Designing a minibinder against a Morganellaceae phage protein

A phenylalanine stands out on the surface of this target, a phage protein from Morganellaceae. With several leucines it forms a hydrophobic patch spanning two helical segments, one rich in basic residues and the other in acidic ones.

Target sequence: MSKKPISLKQALHRASLGVSLFTFISKKAKDERCEINLNNLIALAHGIHQEVHRALLKHAPQPPMNKLLNCLVHRKSGSLDQASFRAGLCMSLYETVLEQANQHCSEELRDLLSLACDINQEVYYSLYAAVNGEGE

The binder has 84 residues and meets this site with two helices.

Starting design: MSERERLKAERAHALRVFGELEVILKEREYSRYEDRVREAGGSPEKVREAEERYERDLKKKVRSLRKVKREVIEDLDRAIAAAN

This is the structural model for those sequences.
Amino acid sequence: MSKKPISLKQALHRASLGVSLFTFISKKAKDERCEINLNNLIALAHGIHQEVHRALLKHAPQPPMNKLLNCLVHRKSGSLDQASFRAGLCMSLYETVLEQANQHCSEELRDLLSLACDINQEVYYSLYAAVNGEGE
Amino acid sequence: MSERERLKAERAHALRVFGELEVILKEREYSRYEDRVREAGGSPEKVREAEERYERDLKKKVRSLRKVKREVIEDLDRAIAAAN
């Protein structure tokens, strides 16, 4: 096992940064007048990042929490399970996004999308572990 | 809050986000390097290749991120200069 997933608290922070990153991605894509197909893919990825962030906000609150509440939230698989599924689909989406970006985007926009993919991967593995009981 | 004050707050927020994104970028590139070294199975040549790729990719991606940061901040500075 080469590495362990980040905590859900760390994943929440990463997800927040991912959503912020998409404001820069969207601006750059608009400035470059990217093709409609790539813009649609970017919008889809953006939406998934927002959904995952909202799910993490609901299940990984920042203020003081007792241990019992954290255990109950961790064991609940509902919306975190959906977020894990969506983040996993987004990994597949990024295969197409990055292929399109490599062919049609500036180096800068491609590198921003690559960073967004990296963030999604970290968050996905954290969600996967939480849903399957491999970590807290 | 005036439009100018709002834009200055937006500028400060953008700077914080770009700083944090650079940290994540560096961490992710280092993680890729670690994976490549692990996959090298003790081969000094493959370890050297992994190190060279890490240095090249990191330098390029940091440059890209900083260029976008500059563009975003310059746009905000223009908007601040034009605001009431």
């Amino acid at each position: 096992m080469s590495k362990k997933p980040i905590s859900l608290k760390q994943a929440l922070h990463r997800a927040s940064l991912g959503v912020s990153l998409f404001t820069f991605i969207s601006k750059k894509a608009k400035d470059e007048r990217c093709e409609i197909n790539l813009n649609n893919l970017i919008a889809l990825a953006h939406g998934i990042h927002q959904e995952v962030h909202r799910a993490l906000l609901k299940h990984a609150p920042q203020p003081p929490m007792n241990k019992l509440l954290n255990c109950l939230v961790h064991r609940k698989s509902g919306s975190l399970d959906q977020a894990s599924f969506r983040a996993g689909l987004c990994m597949s989406l990024y295969e197409t996004v990055l292929e399109q970006a490599n062919q049609h985007c500036s180096e800068e926009l491609r590198d921003l999308l690559s960073l967004a993919c990296d963030i999604n991967q970290e968050v996905y593995y954290s969600l996967y572990a939480a849903v399957n009981g491999e970590g807290e | 809050m005036s439009e100018r004050e709002r834009l200055k707050a937006e500028r400060a927020h953008a700077l914080r986000v770009f700083g944090e994104l650079e940290v994540i970028l560096k961490e992710r590139e280092y993680s890729r390097y670690e994976d490549r070294v692990r996959e090298a199975g003790g081969s000094p040549e493959k370890v050297r290749e992994a190190e060279e790729r890490y240095e090249r990719d990191l330098k390029k991606k940091v440059r890209s991120l900083r260029k976008v940061k500059r563009e975003v901040i310059e746009d905000l500075d223009r908007a601040i200069a034009a605001a009431n």

The structures and binding effects described here are a prediction model's presumably sensible estimates, and none has been measured. Each design makes substitutions in the current lead, meaning the best binder so far, and is compared with it.

What happens when V17L and R32I are made together in the binder's first helix?

Prediction: Binding is expected to be far weaker. Binder V17 originally rests against target S20 and F24, while R32 forms a salt bridge with target D118. With both replaced, the binder can no longer be placed reliably on the target. Crowding by leucine or loss of the charge pair could be responsible, but the two cannot be separated.

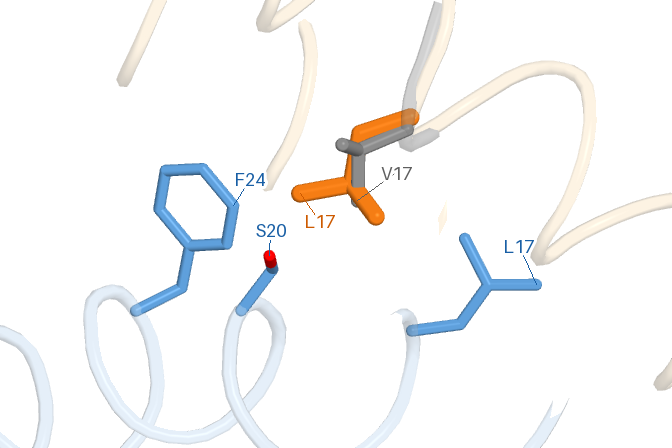
V17L, with the old side chain in gray, the new one in orange and target L17, S20 and F24 in blue. Throughout, dashed lines are the polar contacts of just the one model drawn; the text goes by what most predictions agree on, which may be fewer bonds.

What does R28K, also in the first helix, do?

Prediction: Predicted binding is about the same, so arginine stays. Lysine keeps the packing against target D118 and E122 and the salt bridge to E122. The hydrogen bond to target Q121 goes, as does binder L21's contact with target F24, apparently at little cost.

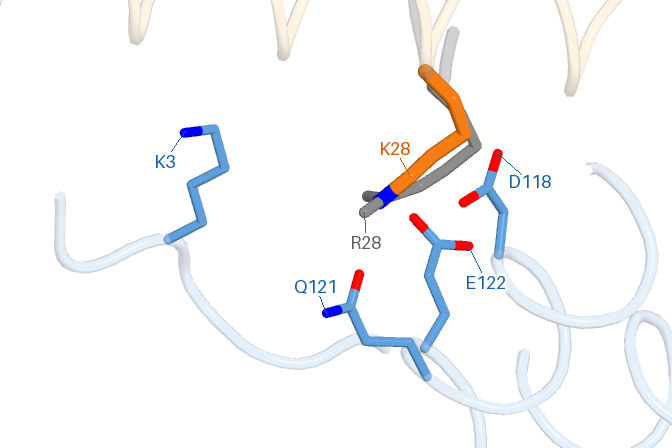
R28K with target K3, D118, Q121 and E122.

How does H13R, earlier in that helix, affect the design?

Prediction: It leaves predicted binding essentially unchanged and is not kept. The histidine only grazes target S20, and arginine finds no lasting partner, which suggests a position at the fringe of the interface.

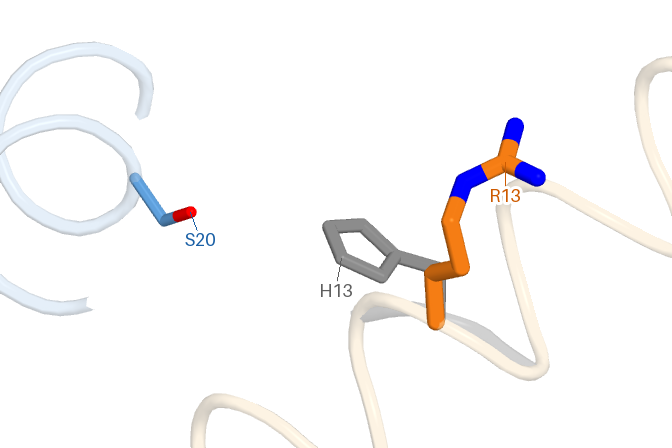
H13R with target S20.

What about R38K, toward the far end of the first helix?

Prediction: There is no clear change in predicted binding. Arginine has no consistent target contact in this model, whereas lysine hydrogen bonds to the backbone of target M1. Chain ends are often mobile, so that bond may be worth little. The starting design remains the current lead.

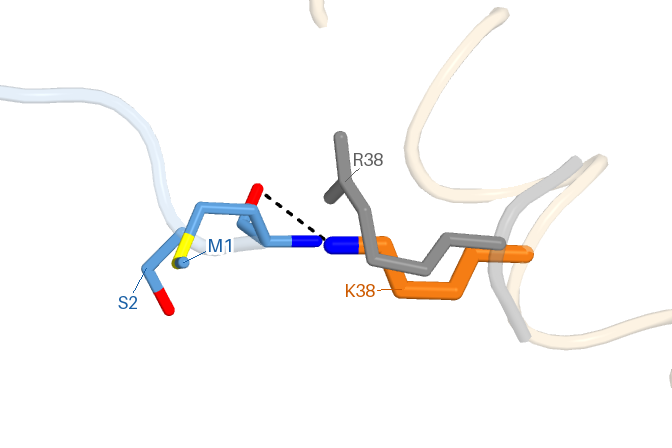
R38K with target M1 and S2.

How do A14I and I24V fare together in the first helix?

Prediction: Predicted binding holds level, and neither is adopted. Binder position 14 only brushes target F24 with either side chain, and valine at 24 still lies against target R14. Binder L21 loses touch with target F24 and binder S31 loses its hydrogen bond to target K3, without an evident net penalty.

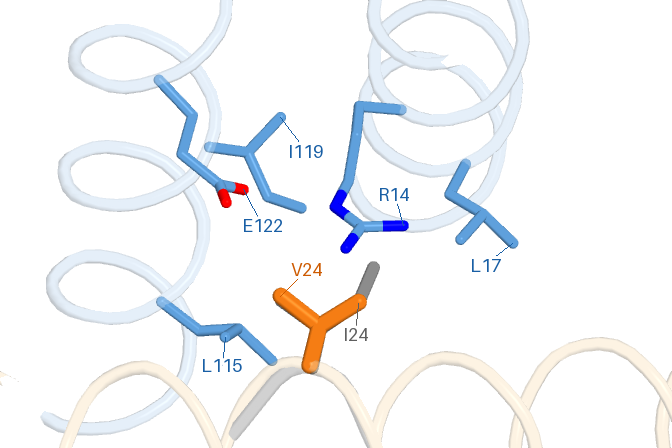
I24V with target R14, L17, L115, I119 and E122.

What follows from K60R in the binder's second helix?

Prediction: This substitution is predicted to strengthen binding, and the design becomes the current lead. Lysine forms salt bridges with target E107 and D111 but also sits near the positive charge of target R110. Arginine keeps the packing against E107 and the bridge to D111, without that close approach. Less repulsion may explain the gain, even though this position no longer bridges to E107.

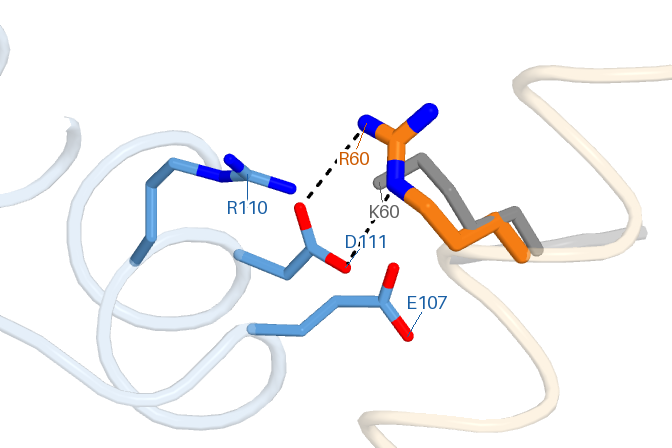
K60R with target E107, R110 and D111.

What if the same position then changes by R60W?

Prediction: Predicted binding is much weaker, so R60 stays. Tryptophan only skims target D111, giving up both the salt bridge and the packing against target E107. Binder K61 also loses contact with D111, and the bridges from binder R63 to target E107 and binder R28 to target E122 disappear. A bulky neutral ring seems a poor match for this acidic patch.

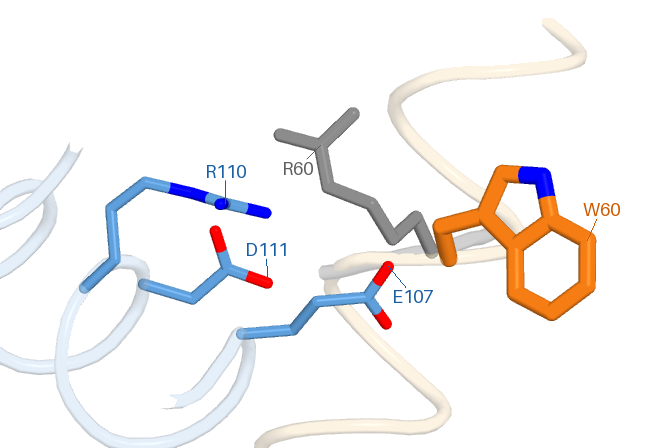
R60W with target E107, R110 and D111.

How does the design respond to K67M in the second helix?

Prediction: Modelled binding hardly moves, and lysine is retained. Methionine lies against target E108 as lysine does, but cannot form the salt bridge. That bridge may add little, as is common when water competes for the charged groups.

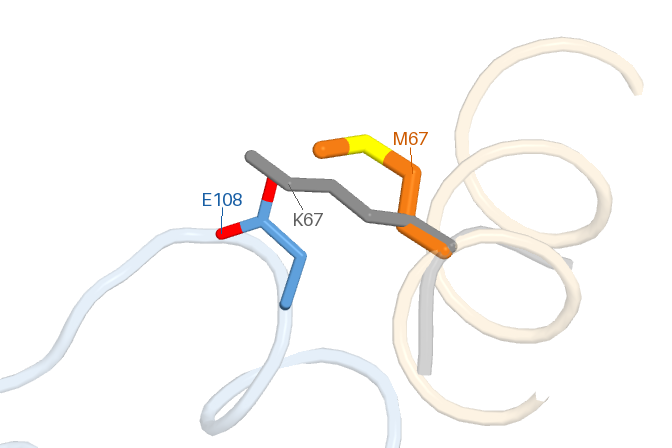
K67M with target E108.

What is the effect of L25I in the first helix?

Prediction: Binding is predicted to stay about as strong, and L25 remains. Isoleucine turns a glancing contact with target L115 into fuller packing, and binder I24 now reaches target L115 and I119. Binder K61, however, loses contact with target D111. These changes may offset each other, or each may be small.

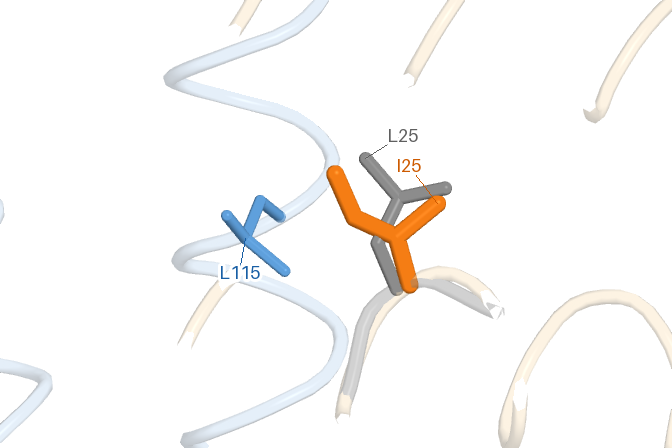
L25I with target L115.

What comes of pairing F18L in the first helix with S64A in the second?

Prediction: The pair is predicted to weaken binding and is dropped. Leucine at 18 still meets target F24. Alanine at 64 keeps contact with target E108 but loses serine's packing and hydrogen bond with target D111. Elsewhere, some hydrophobic contacts are gained, but binder E71 approaches the like charge of target E108 and binder R63 loses its bridge to target E107. The missing hydroxyl is a plausible cause, though neither substitution is tested alone.

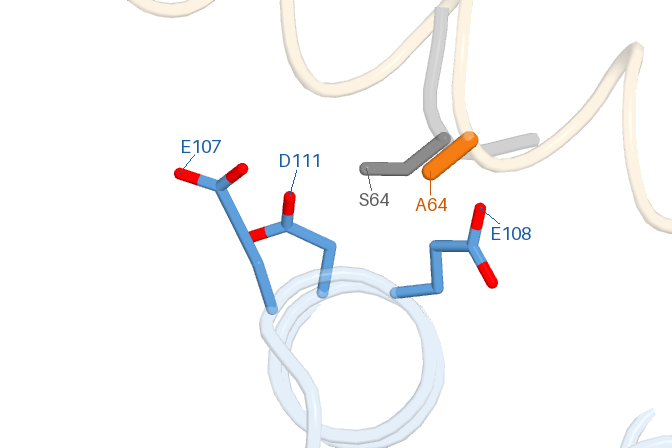
S64A with target E107, E108 and D111.

Where does K61Y, in the second helix, leave the design?

Prediction: Predicted binding weakens sharply, and K61 stays. Both side chains lie against target D111, so the local contact does not explain the result. In the first helix, binder R28 leaves target E122 to pair with target D118, among other shifts. Tyrosine may disturb how the binder sits, or the acidic surface may favor the positive charge it replaces.

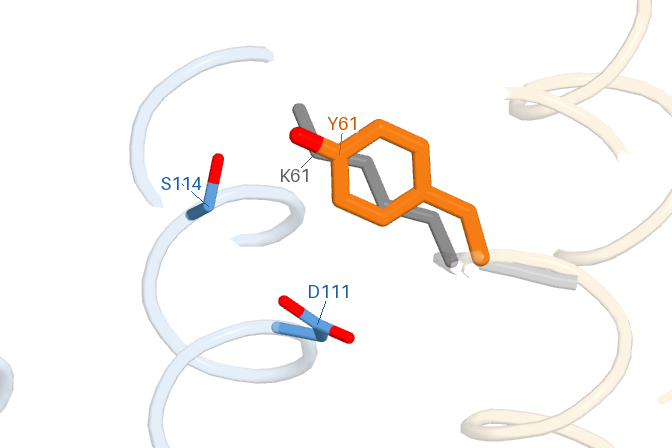
K61Y with target D111 and S114.

What does R32K change in the first helix?

Prediction: Predicted binding is neither stronger nor weaker, and R32 is kept. Lysine preserves the salt bridge with target D118, while binder L25 settles against target L115. Either positive side chain appears to serve here.

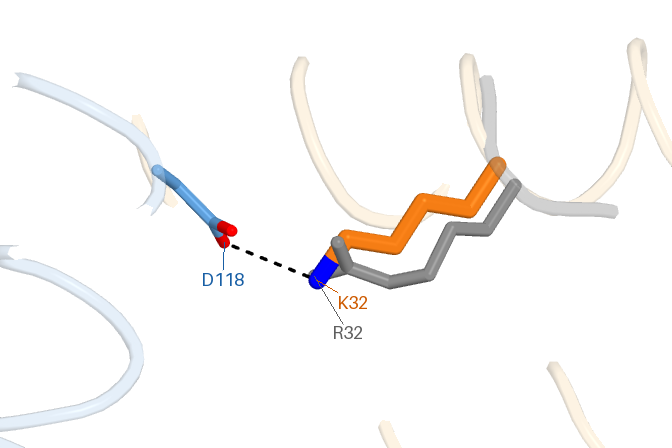
R32K with target D118.

How does R28K behave now that the current lead carries R60?

Prediction: Once more, predicted binding is about the same, and the substitution is set aside. Lysine still lies along target D118 and E122, but this time loses the salt bridge to E122 as well as the hydrogen bond to target Q121. Packing may therefore matter more than charge at this position.

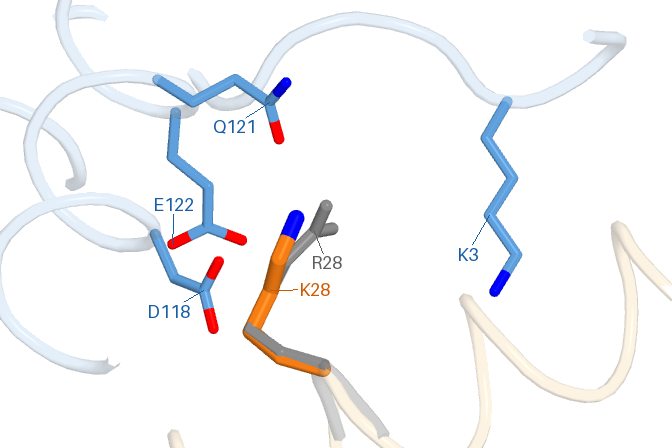
R28K with target K3, D118, Q121 and E122.

What happens with A14D and R28Y together in the first helix?

Prediction: Predicted binding is stronger, and both substitutions join K60R in the current lead. Tyrosine gives up arginine's salt bridge and its hydrogen bond to target Q121. It still lies against target D118 and E122, hydrogen bonds to E122, and also reaches target L115 and I119. A ring tipped with a hydroxyl plausibly suits this boundary between hydrophobic and acidic surface.

Nearby, binder I24 gains contact with target I119, and binder L25 with target L115. Binder D14 also meets target F24 more fully than alanine does, so the gain cannot be assigned to tyrosine alone.

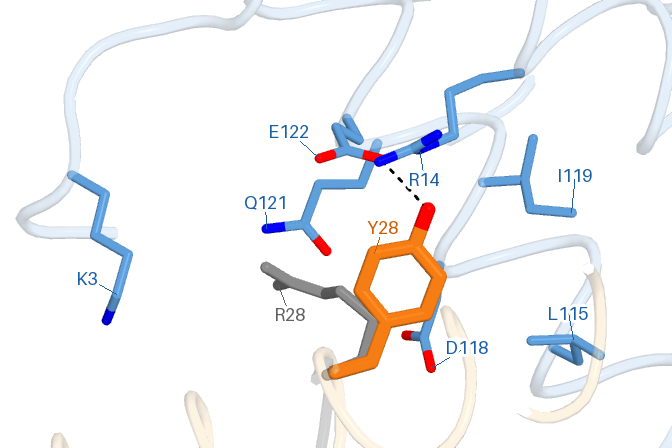
R28Y with target residues including L115, D118, I119 and E122.

How do L21Q and Y28W, in the same helix, compare with the current lead?

Prediction: They are predicted to weaken binding greatly, and neither is carried forward. Binder L21 nestles among target L21, F24 and L115. Glutamine retains only target L21 of these, while hydrogen bonding to the backbone of target L17. Tryptophan still touches target D118 and E122, but loses tyrosine's hydrogen bond and its contacts with L115 and I119. Binder I24 also parts from target I119. Poorer hydrophobic packing is a likely cause, and either substitution could contribute.

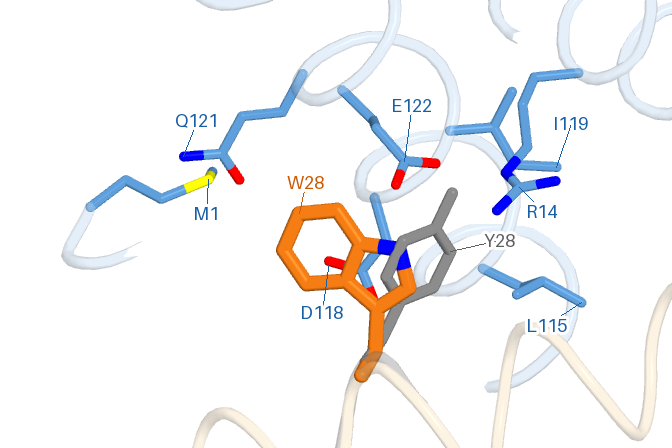
Y28W with target residues including L115, D118, I119 and E122.

What results from L25Y in the first helix?

Prediction: Predicted binding is weaker, so leucine stays. Tyrosine maintains the contact with target L115 and adds a hydrogen bond to the backbone of target D111, while binder D35 gains a salt bridge with target K3. However, binder R60 moves near the like charge of target R110, and binder K61 loses contact with D111. The larger ring may unsettle the second helix enough to outweigh the new bonds.

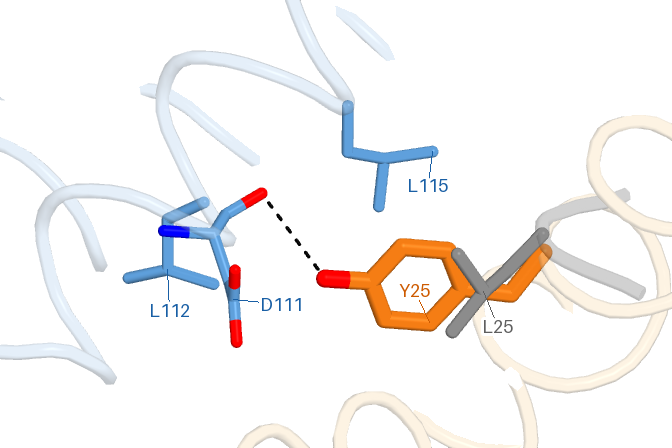
L25Y with target D111, L112 and L115.

The best design overall carries A14D, R28Y and K60R. Its predicted binding is far stronger than that of the starting design, and its interface is modelled with confidence.

Final design: MSERERLKAERAHDLRVFGELEVILKEYEYSRYEDRVREAGGSPEKVREAEERYERDLKRKVRSLRKVKREVIEDLDRAIAAAN

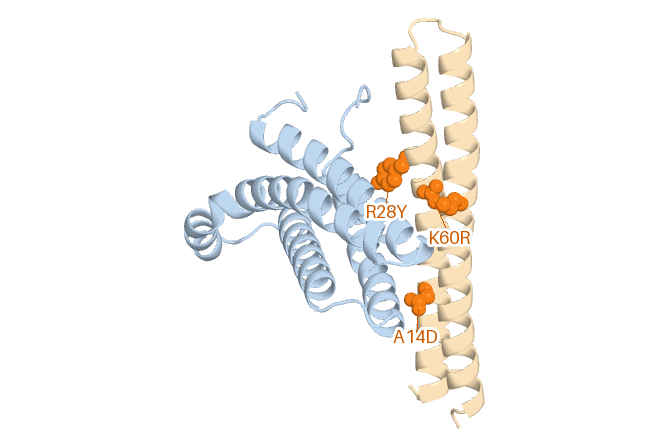
The whole final complex, with the target in pale blue, the binder in pale orange and the side chains that differ from the start as orange spheres.

The predictions favor a binder that covers the target's hydrophobic patch with nonpolar side chains. Binder V17, F18, L21 and V72 gather around target F24, while binder I24, L25 and V68 meet target I119, L115 and L112, respectively. At the edge of the patch, the favored design has tyrosine at 28, offering both packing and a hydrogen bond, although it is tested only alongside D14.

Around this center, the predictions favor partners for the target's acids: arginine at binder position 60, lysine at 61 and probably serine at 64 for target D111, and arginine or lysine at 32 for target D118. Binder E27, E71 and D75 pair with target R14, K28 and K27, but their importance is untested. The models argue against aromatic side chains at binder positions 25, 60 and 61 and, less certainly, against a polar residue at 21 or a positive charge pressed close to target R110.